# Nanobody interface with an actinomycete SUKH-3 domain protein

The nanobody covered a surface of the target, a SUKH-3 domain containing protein from Actinomycetes, where strands carrying nonpolar and aromatic side chains were bordered by helix ends and acidic loops. All structures and effects on binding described here came from computation, and none was measured.

Target sequence: MASRFGRLPDGWTLARVAQVAMAEDAALMPLHTPVLLDGTPVQPSLIIQVGGLCVVREDGYLVGGMDDSGVISCWASYGDDLADVLRGL

Starting nanobody: EVQLVESGGGLVQAGGSLRLFCAASGFTVSSYDMAWLRQAPGKRREWVALITPRGNTFYAKSVKDRFTISRDNAKNTVSLQMNSLKPEDTAIYFCAKLGRTSARSYDSWGQGTQVTVSS

Folding the sequences together gives this model.
């Protein structure tokens, strides 16, 4: 059965994501959500909303924000470690 | 009542500098992600800079290394220092408070302040 959502890395839950980021909640977003890096569409393997921000996995992790039309625009790249990204929020 | 009031806009020559201020009331700026956005005529509103409760900052590629977002918790204000301004930075600049849940990116924003950069 194919998933419309990405999977968190082993050992991670949404509760842990929110806790590490010091956010009230976290949620997975559908992988079809439009994501741009520097104006160029990318195909994410994981999209996490963390409070008002988005953490997106493509090759490594990116950080971005969602606009009123539901498009995520990414501003930063953080390498491969989800904990490092979340602590930087 | 949450209010955000931007100020500091104006006309400046290319290569010049300008500092914008955002006065917040009804909430504590250090408890929320705070952002500057801008909208040029005929274009979508775009992200410019963001500061998190921990004090970490993020910038759009087009302004990185030229703009600096900062926060004064005692005055409950957020600022945007804009250096090396270019005509393409001409826009209305908005200060925004982001929500803490995944429901919306923005809870509130102000009415904006005009920045015009002449060539």
């Amino acid at each position: 059965m194919a998933s419309r959502f990405g999977r968190l890395p082993d050992g991670w839950t949404l509760a842990r994501v929110a806790q590490v980021a010091m956010a009230e909640d976290a949620a997975l977003m559908p992988l079809h959500t439009p994501v741009l890096l520097d104006g160029t569409p990318v195909q994410p393997s994981l999209i996490i909303q963390v409070g008002g921000l988005c953490v997106v996995r493509e090759d490594g992790y990116l950080v971005g924000g969602m606009d009123d039309s539901g498009v995520i625009s990414c501003w930063a790249s953080y390498g491969d470690d989800l904990a490092d990204v979340l602590r930087g929020l | 009542e949450v209010q955000l009031v931007e100020s500091g806009g104006g006309l400046v020559q290319a290569g010049g500098s300008l500092r914008l201020f955002c006065a917040a009331s009804g909430f504590t700026v250090s408890s929320y992600d705070m952002a500057w956005l801008r909208q040029a005529p005929g274009k979508r509103r775009e992200w410019v800079a963001l500061i998190t409760p921990r004090g970490n900052t993020f910038y759009a590629k087009s302004v990185k290394d030229r703009f600096t977002i900062s926060r004064d918790n005692a005055k409950n204000t957020v600022s945007l220092q804009m250096n090396s301004l270019k005509p393409e930075d001409t826009a209305i600049y908005f200060c925004a408070k982001l929500g803490r849940t995944s429901a919306r990116s923005y809870d509130s924003w102000g009415q904006g302040t005009q920045v015009t950069v002449s060539s």

Residues were numbered sequentially along each chain, without an antibody numbering scheme. Every change was made in the binder, and each trial was built on and compared with the running best. Changes were carried forward only where stated.

Trial 1. Pro53Arg replaced a CDR2 proline that had no steady contact with the target. The calculation favored the change, and it entered the running best. The arginine hydrogen-bonded to the backbone of target Ala21 and Met22 and lay against Met22. The gain may have come from these contacts or simply from lifting proline's constraint on the loop.

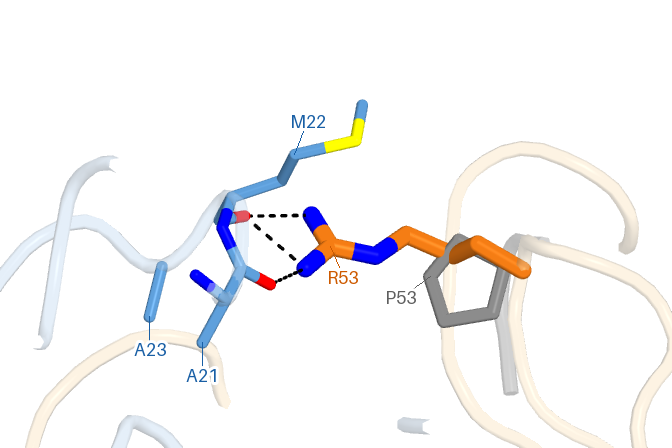
Pro53Arg beside target Ala21, Met22 and Ala23, with the old side chain gray, the new one orange and target residues blue. Throughout, dashed lines are the polar contacts of just the one model drawn; the description keeps to bonds found in a majority of the models.

Trial 2. Arg53Pro and Arg100Thr replaced the arginine beside target Ala21 and Met22 and a CDR3 arginine that met target Glu24 through packing and a backbone hydrogen bond. The pair scored below the running best. Thr100 kept both Glu24 contacts and added a hydrogen bond, while Pro53 made no lasting contact, so the proline seemed the likelier cause.

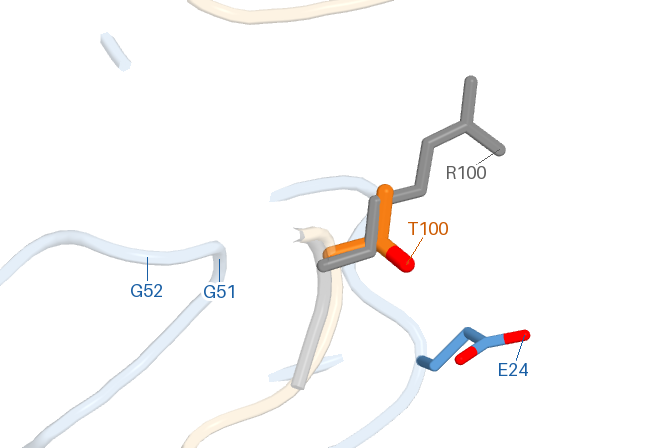
Arg100Thr with target Glu24, Gly51 and Gly52.

Trial 3. Gly99Asp put a charged side chain on a CDR3 glycine whose backbone bonded to that of target Gly52. Predicted affinity fell sharply. The binder could not be placed reliably, perhaps because a carboxylate was poorly accommodated so near the target's backbone.

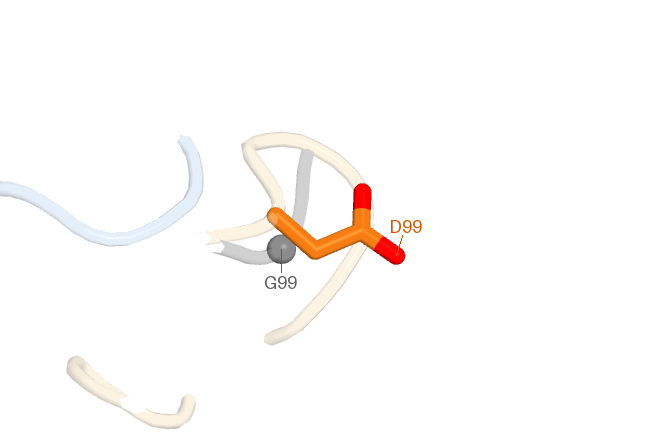
Gly99Asp, with no target residue near enough to draw.

Trial 4. Leu50Ser altered a CDR2 residue that rested on target Leu53 and Trp75. The calculation strongly disfavored it and gave no dependable binding arrangement. A small hydroxyl side chain was probably a poor partner for this hydrophobic patch.

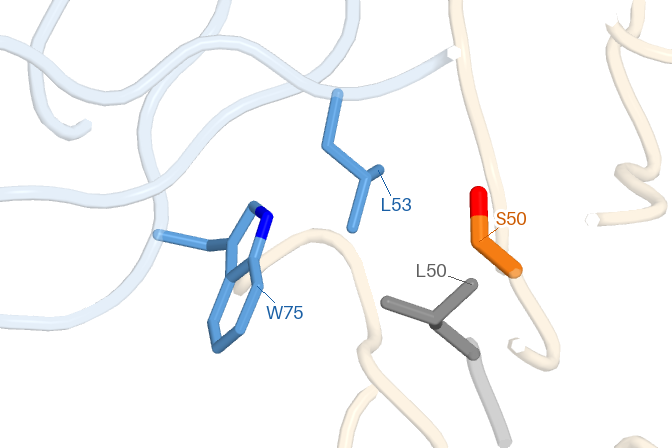
Leu50Ser with target Leu53 and Trp75.

Trial 5. Thr52Tyr enlarged a CDR2 residue that sat against target Leu89. The variant scored far below the running best. Its position on the target was uncertain, and the ring may have needed more room than threonine had occupied.

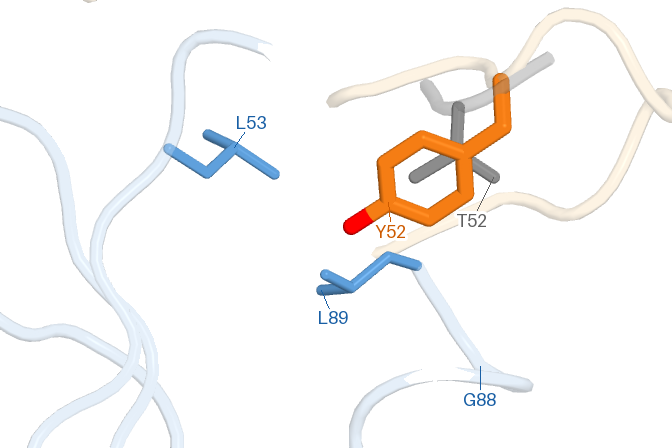
Thr52Tyr near target Leu53, Gly88 and Leu89.

Trial 6. Arg54Trp and Arg100Tyr exchanged two arginines for aromatics. Arg54 had hydrogen-bonded to the backbone of target Val20, Leu86 and Leu89, and Arg100 had contacted target Glu24. The modelled interface deteriorated severely, and no reliable complex emerged. Tryptophan could hardly have supplied arginine's several hydrogen bonds, although the two changes were not separated here.

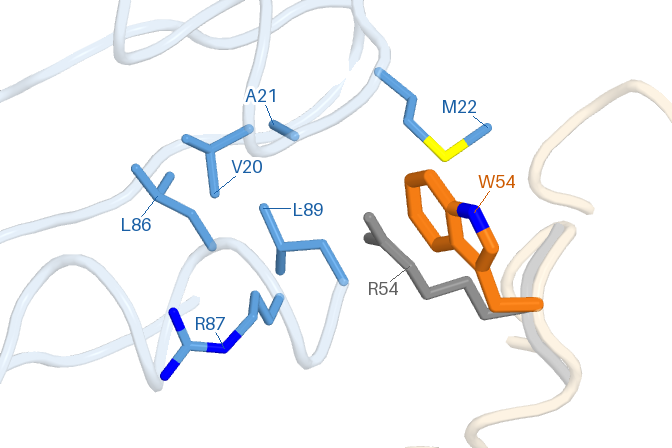
Arg54Trp, laid onto the earlier design's pose, among target Val20, Met22, Leu86, Arg87 and Leu89.

Trial 7. Gly99Pro and Ser102Ala changed CDR3, where the backbone of Gly99 bonded to target Gly52 and that of Ser102 to target Asp25 and Gln49. The pair outperformed the running best in silico, and both changes were kept. Pro99 retained its bond and added packing against Gly52. Ala102 kept the Asp25 bond and nestled against target Ala26 and Gln49. A stiffer loop or closer packing may have helped, but neither change could be credited alone.

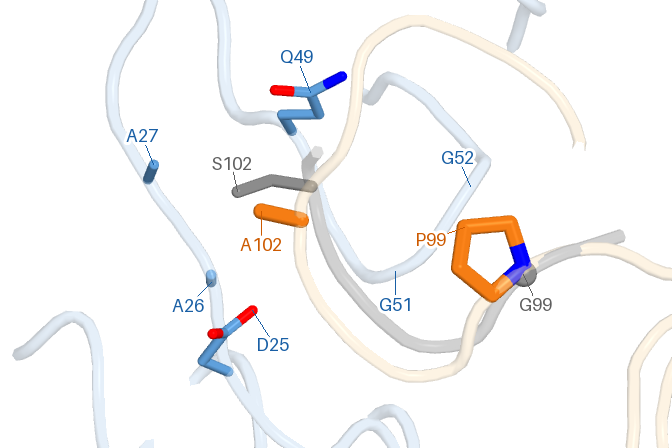
Gly99Pro and Ser102Ala with target Asp25, Ala26, Gln49 and Gly52.

Trial 8. Phe58Lys and Arg100His replaced a CDR2 ring lying on target Val63, Trp75, Ala76 and Tyr78 and an arginine then salt-bridged to target Glu24. Predicted affinity fell. Lys58 gained hydrogen bonds to target Tyr78 and Gly88 but lost Val63 and Ala76, while His100 kept only the backbone bond to Glu24. Either the reduced packing or the missing salt bridge could have been responsible.

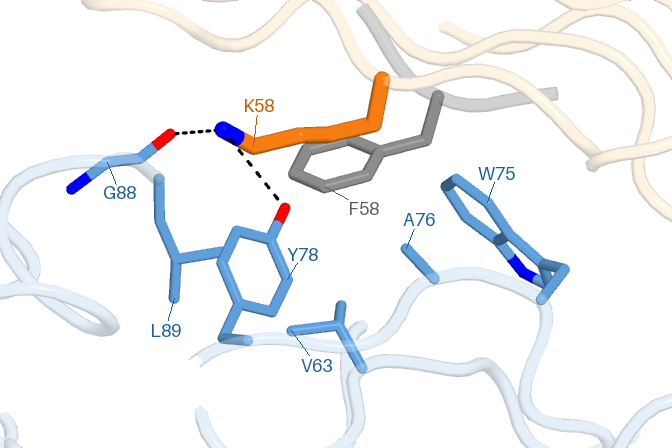
Phe58Lys with target Val63, Trp75, Ala76, Tyr78 and Gly88.

Trial 9. Asp33Gly removed a CDR1 side chain that only grazed target Leu53. The variant underperformed in silico. Gly33 made no steady contact, and the bonds from binder Arg54 to target Leu89 and binder Pro99 to target Gly52 disappeared, though others formed. Glycine may have loosened support for the neighboring loops.

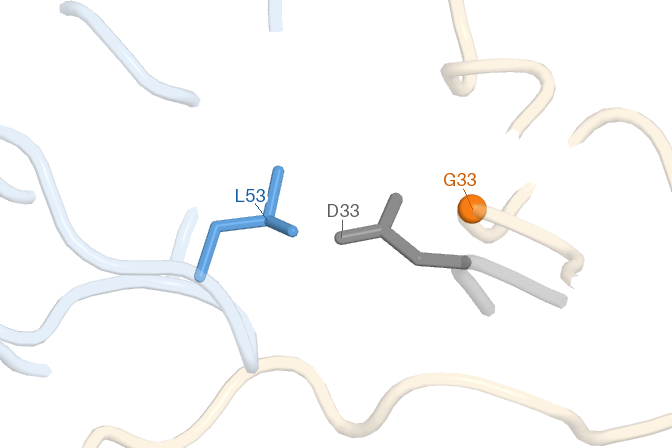
Asp33Gly beside target Leu53.

Trial 10. Thr101Asn changed a CDR3 residue that leaned on target Glu24. It scored level with the running best and was not kept. The asparagine merely brushed target Glu24, Asp25, Gly51 and Gly52, suggesting that the threonine's packing had contributed little.

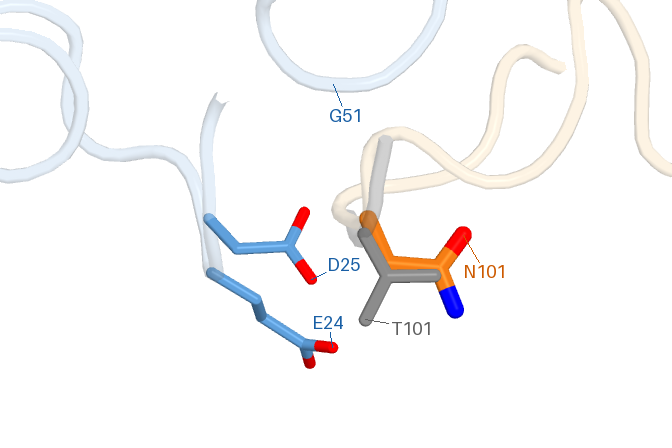
Thr101Asn near target Glu24, Asp25 and Gly51.

Trial 11. Leu50Pro replaced the leucine that, at this stage, touched target Leu53. The modelled interface improved greatly, and the variant became the running best. Pro50 contacted both Leu53 and Trp75 of the target, and the binder's framework Trp47 gained a hydrogen bond to the backbone of target Met66. Unlike serine, proline offered a nonpolar ring, and its compactness may have let the surfaces settle closer.

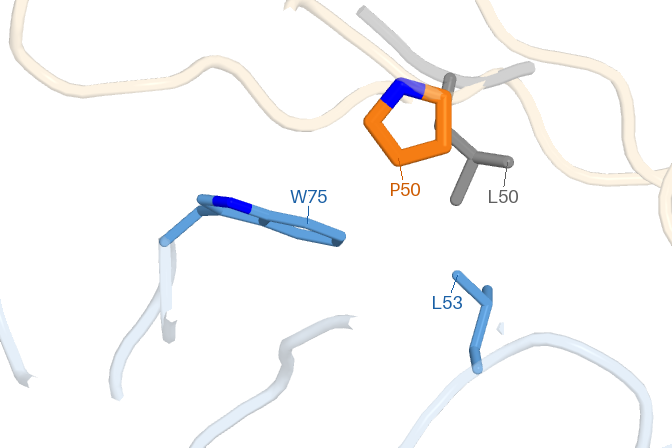
Leu50Pro with target Leu53 and Trp75.

Trial 12. Leu98His and Pro99His altered adjacent CDR3 residues that together covered target Gly52 and Leu53. Predicted affinity dropped steeply. His98 bonded to the backbone of target Gly51 but left Leu53, and His99 had no stable contact. Binder Trp47 also lost its Leu53 contact and Met66 bond. Two polar rings probably fitted this close-packed region poorly, though their separate effects were unknown.

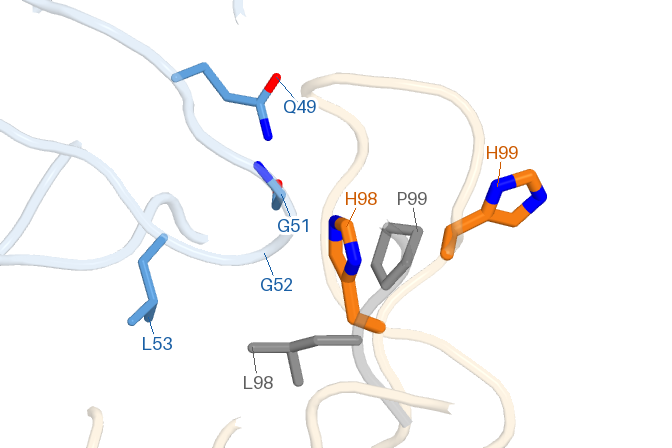
Leu98His and Pro99His with target Gln49, Gly51, Gly52 and Leu53.

Trial 13. Arg53Ile exchanged the arginine bonded to target Ala21 and Met22 for a branched hydrocarbon. Predicted affinity was essentially unchanged, and arginine stayed. Isoleucine only skimmed Met22, which suggested that the gain in trial 1 owed more to removing proline than to adding hydrogen bonds.

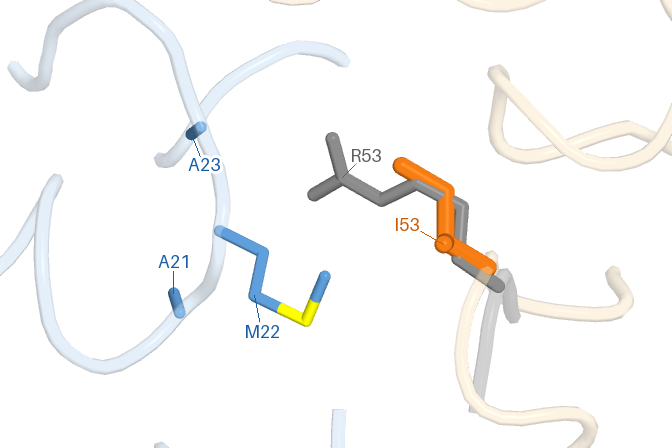
Arg53Ile beside target Ala21, Met22 and Ala23.

Trial 14. Asp33Asn neutralized the residue at the edge of target Leu53. The calculation showed no clear preference, so aspartate remained. Asparagine added a hydrogen bond to the backbone of target Gly51, while contacts elsewhere came and went. The negative charge appeared dispensable when size was preserved.

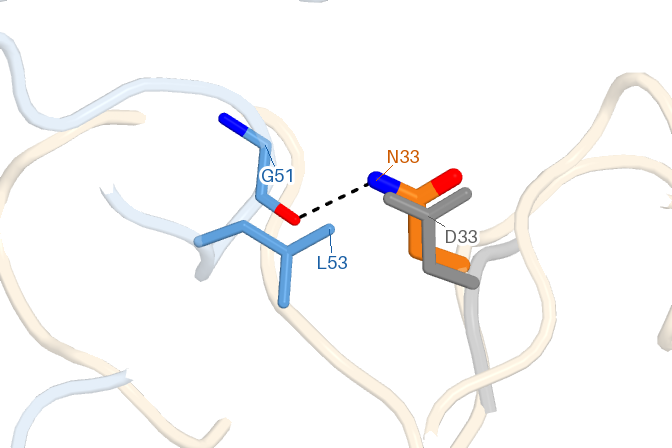
Asp33Asn with target Gly51 and Leu53.

Trial 15. Arg54Tyr replaced the CDR2 arginine that now bonded to the backbone of target Val20, Leu86, Arg87 and Leu89. The change was heavily disfavored by the calculation. Tyrosine lay against target Met22 and Leu89 but made none of those bonds. Carbonyls exposed at helix ends suit a positive group with several donors, which probably explained the preference for arginine.

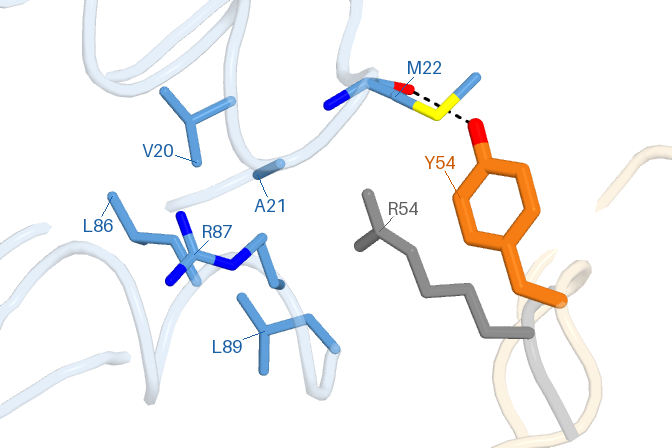
Arg54Tyr among target Val20, Met22, Leu86, Arg87 and Leu89.

Trial 16. Ala102Asn lengthened a side chain tucked against target Asp25, Ala26 and Gln49. The variant scored below the running best. Asparagine kept those contacts and added hydrogen bonds to target Asp25 and Gly51, so the local contacts did not explain the result. Binder Trp47 lost target Leu53 and binder Arg53 lost target Ala21, hinting that the extra bulk shifted the nanobody.

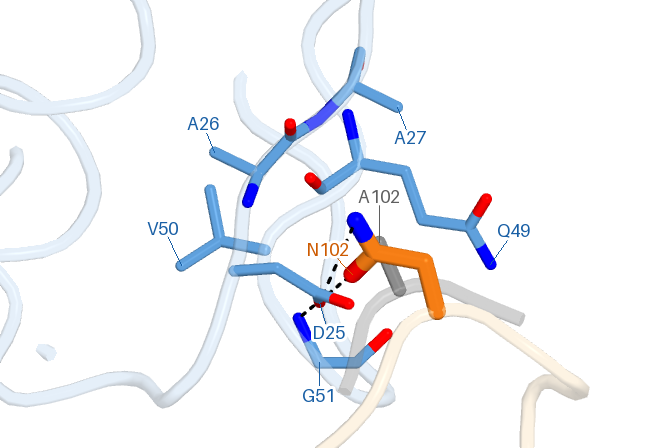
Ala102Asn with target Asp25, Ala26, Gln49 and Gly51.

Trial 17. Arg53Pro, this time alone, replaced the arginine contacting target Ala21 and Met22. The modelled interface deteriorated. Proline made no persistent contact, and binder Trp47 and Leu98 both came away from target Leu53. Since isoleucine had been tolerated, proline's restricted backbone was the likely difficulty.

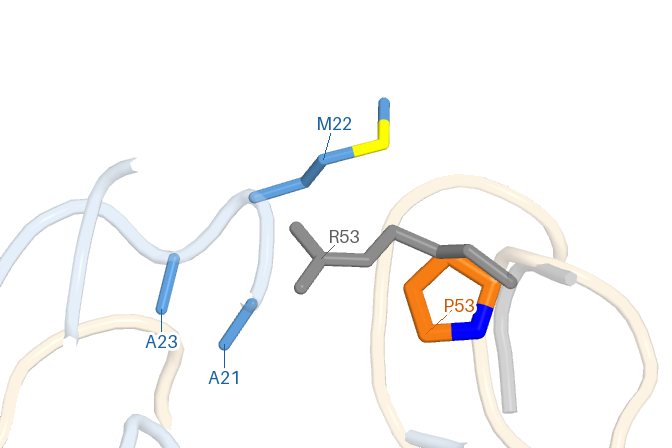
Arg53Pro beside target Ala21, Met22 and Ala23.

Trial 18. Asp33Tyr placed a large ring where aspartate had scarcely reached target Leu53. It underperformed the running best in silico. Tyrosine packed against target Gly51 and Leu53 and bonded to the backbone of target Ala21, but binder Arg53, Arg54 and Pro99 each lost a hydrogen bond. The ring may have made its contacts at its neighbors' expense.

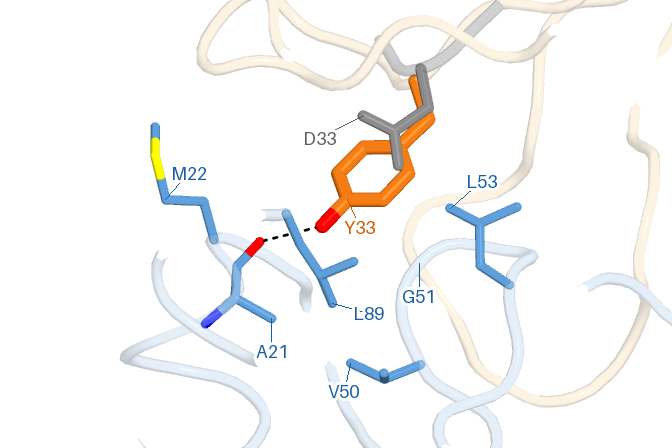
Asp33Tyr with target Ala21, Gly51 and Leu53.

The best design overall came from trial 11 and carried Leu50Pro, Pro53Arg, Gly99Pro and Ser102Ala. It scored far above the starting nanobody, and its interface was predicted with confidence.

Final sequence: EVQLVESGGGLVQAGGSLRLFCAASGFTVSSYDMAWLRQAPGKRREWVAPITRRGNTFYAKSVKDRFTISRDNAKNTVSLQMNSLKPEDTAIYFCAKLPRTAARSYDSWGQGTQVTVSS

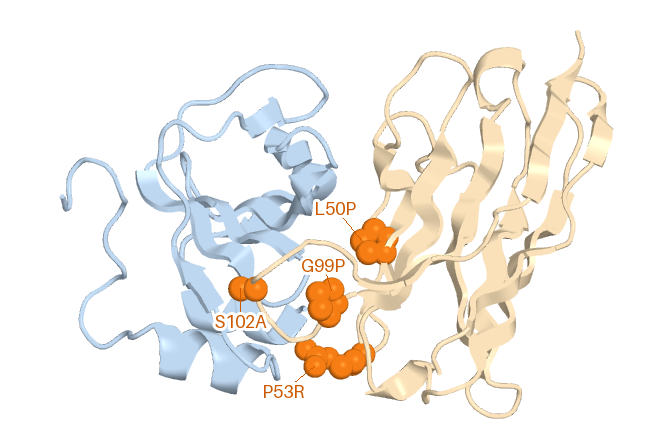
The whole final complex, with the target pale blue, the binder pale orange and side chains that differ from the start as orange spheres.

The predictions favored a binder that covered the target's nonpolar strand surface and hydrogen-bonded to the exposed backbone around it. Binder Trp47, Pro50, Phe58 and Leu98 covered the patch around target Leu53 and Trp75, with a compact nonpolar ring preferred at position 50. Binder Arg54 bridged two helix ends with hydrogen bonds that tyrosine could not replace. In CDR3, Pro99 and Ala102 were favored as a pair. Elsewhere in the binder, position 52 suited the small threonine, position 33 a medium-sized polar residue, and position 53 either arginine or isoleucine.

The binder changes to avoid, according to the predictions, were serine at 50, aromatics at 52 or 54, proline at 53, aspartate at 99, asparagine at 102, and glycine or tyrosine at 33. Paired changes that made 58 or 98 polar were also disfavored. Extra hydrogen bonds alone were a poor guide to predicted affinity, especially when existing contacts were lost as they formed.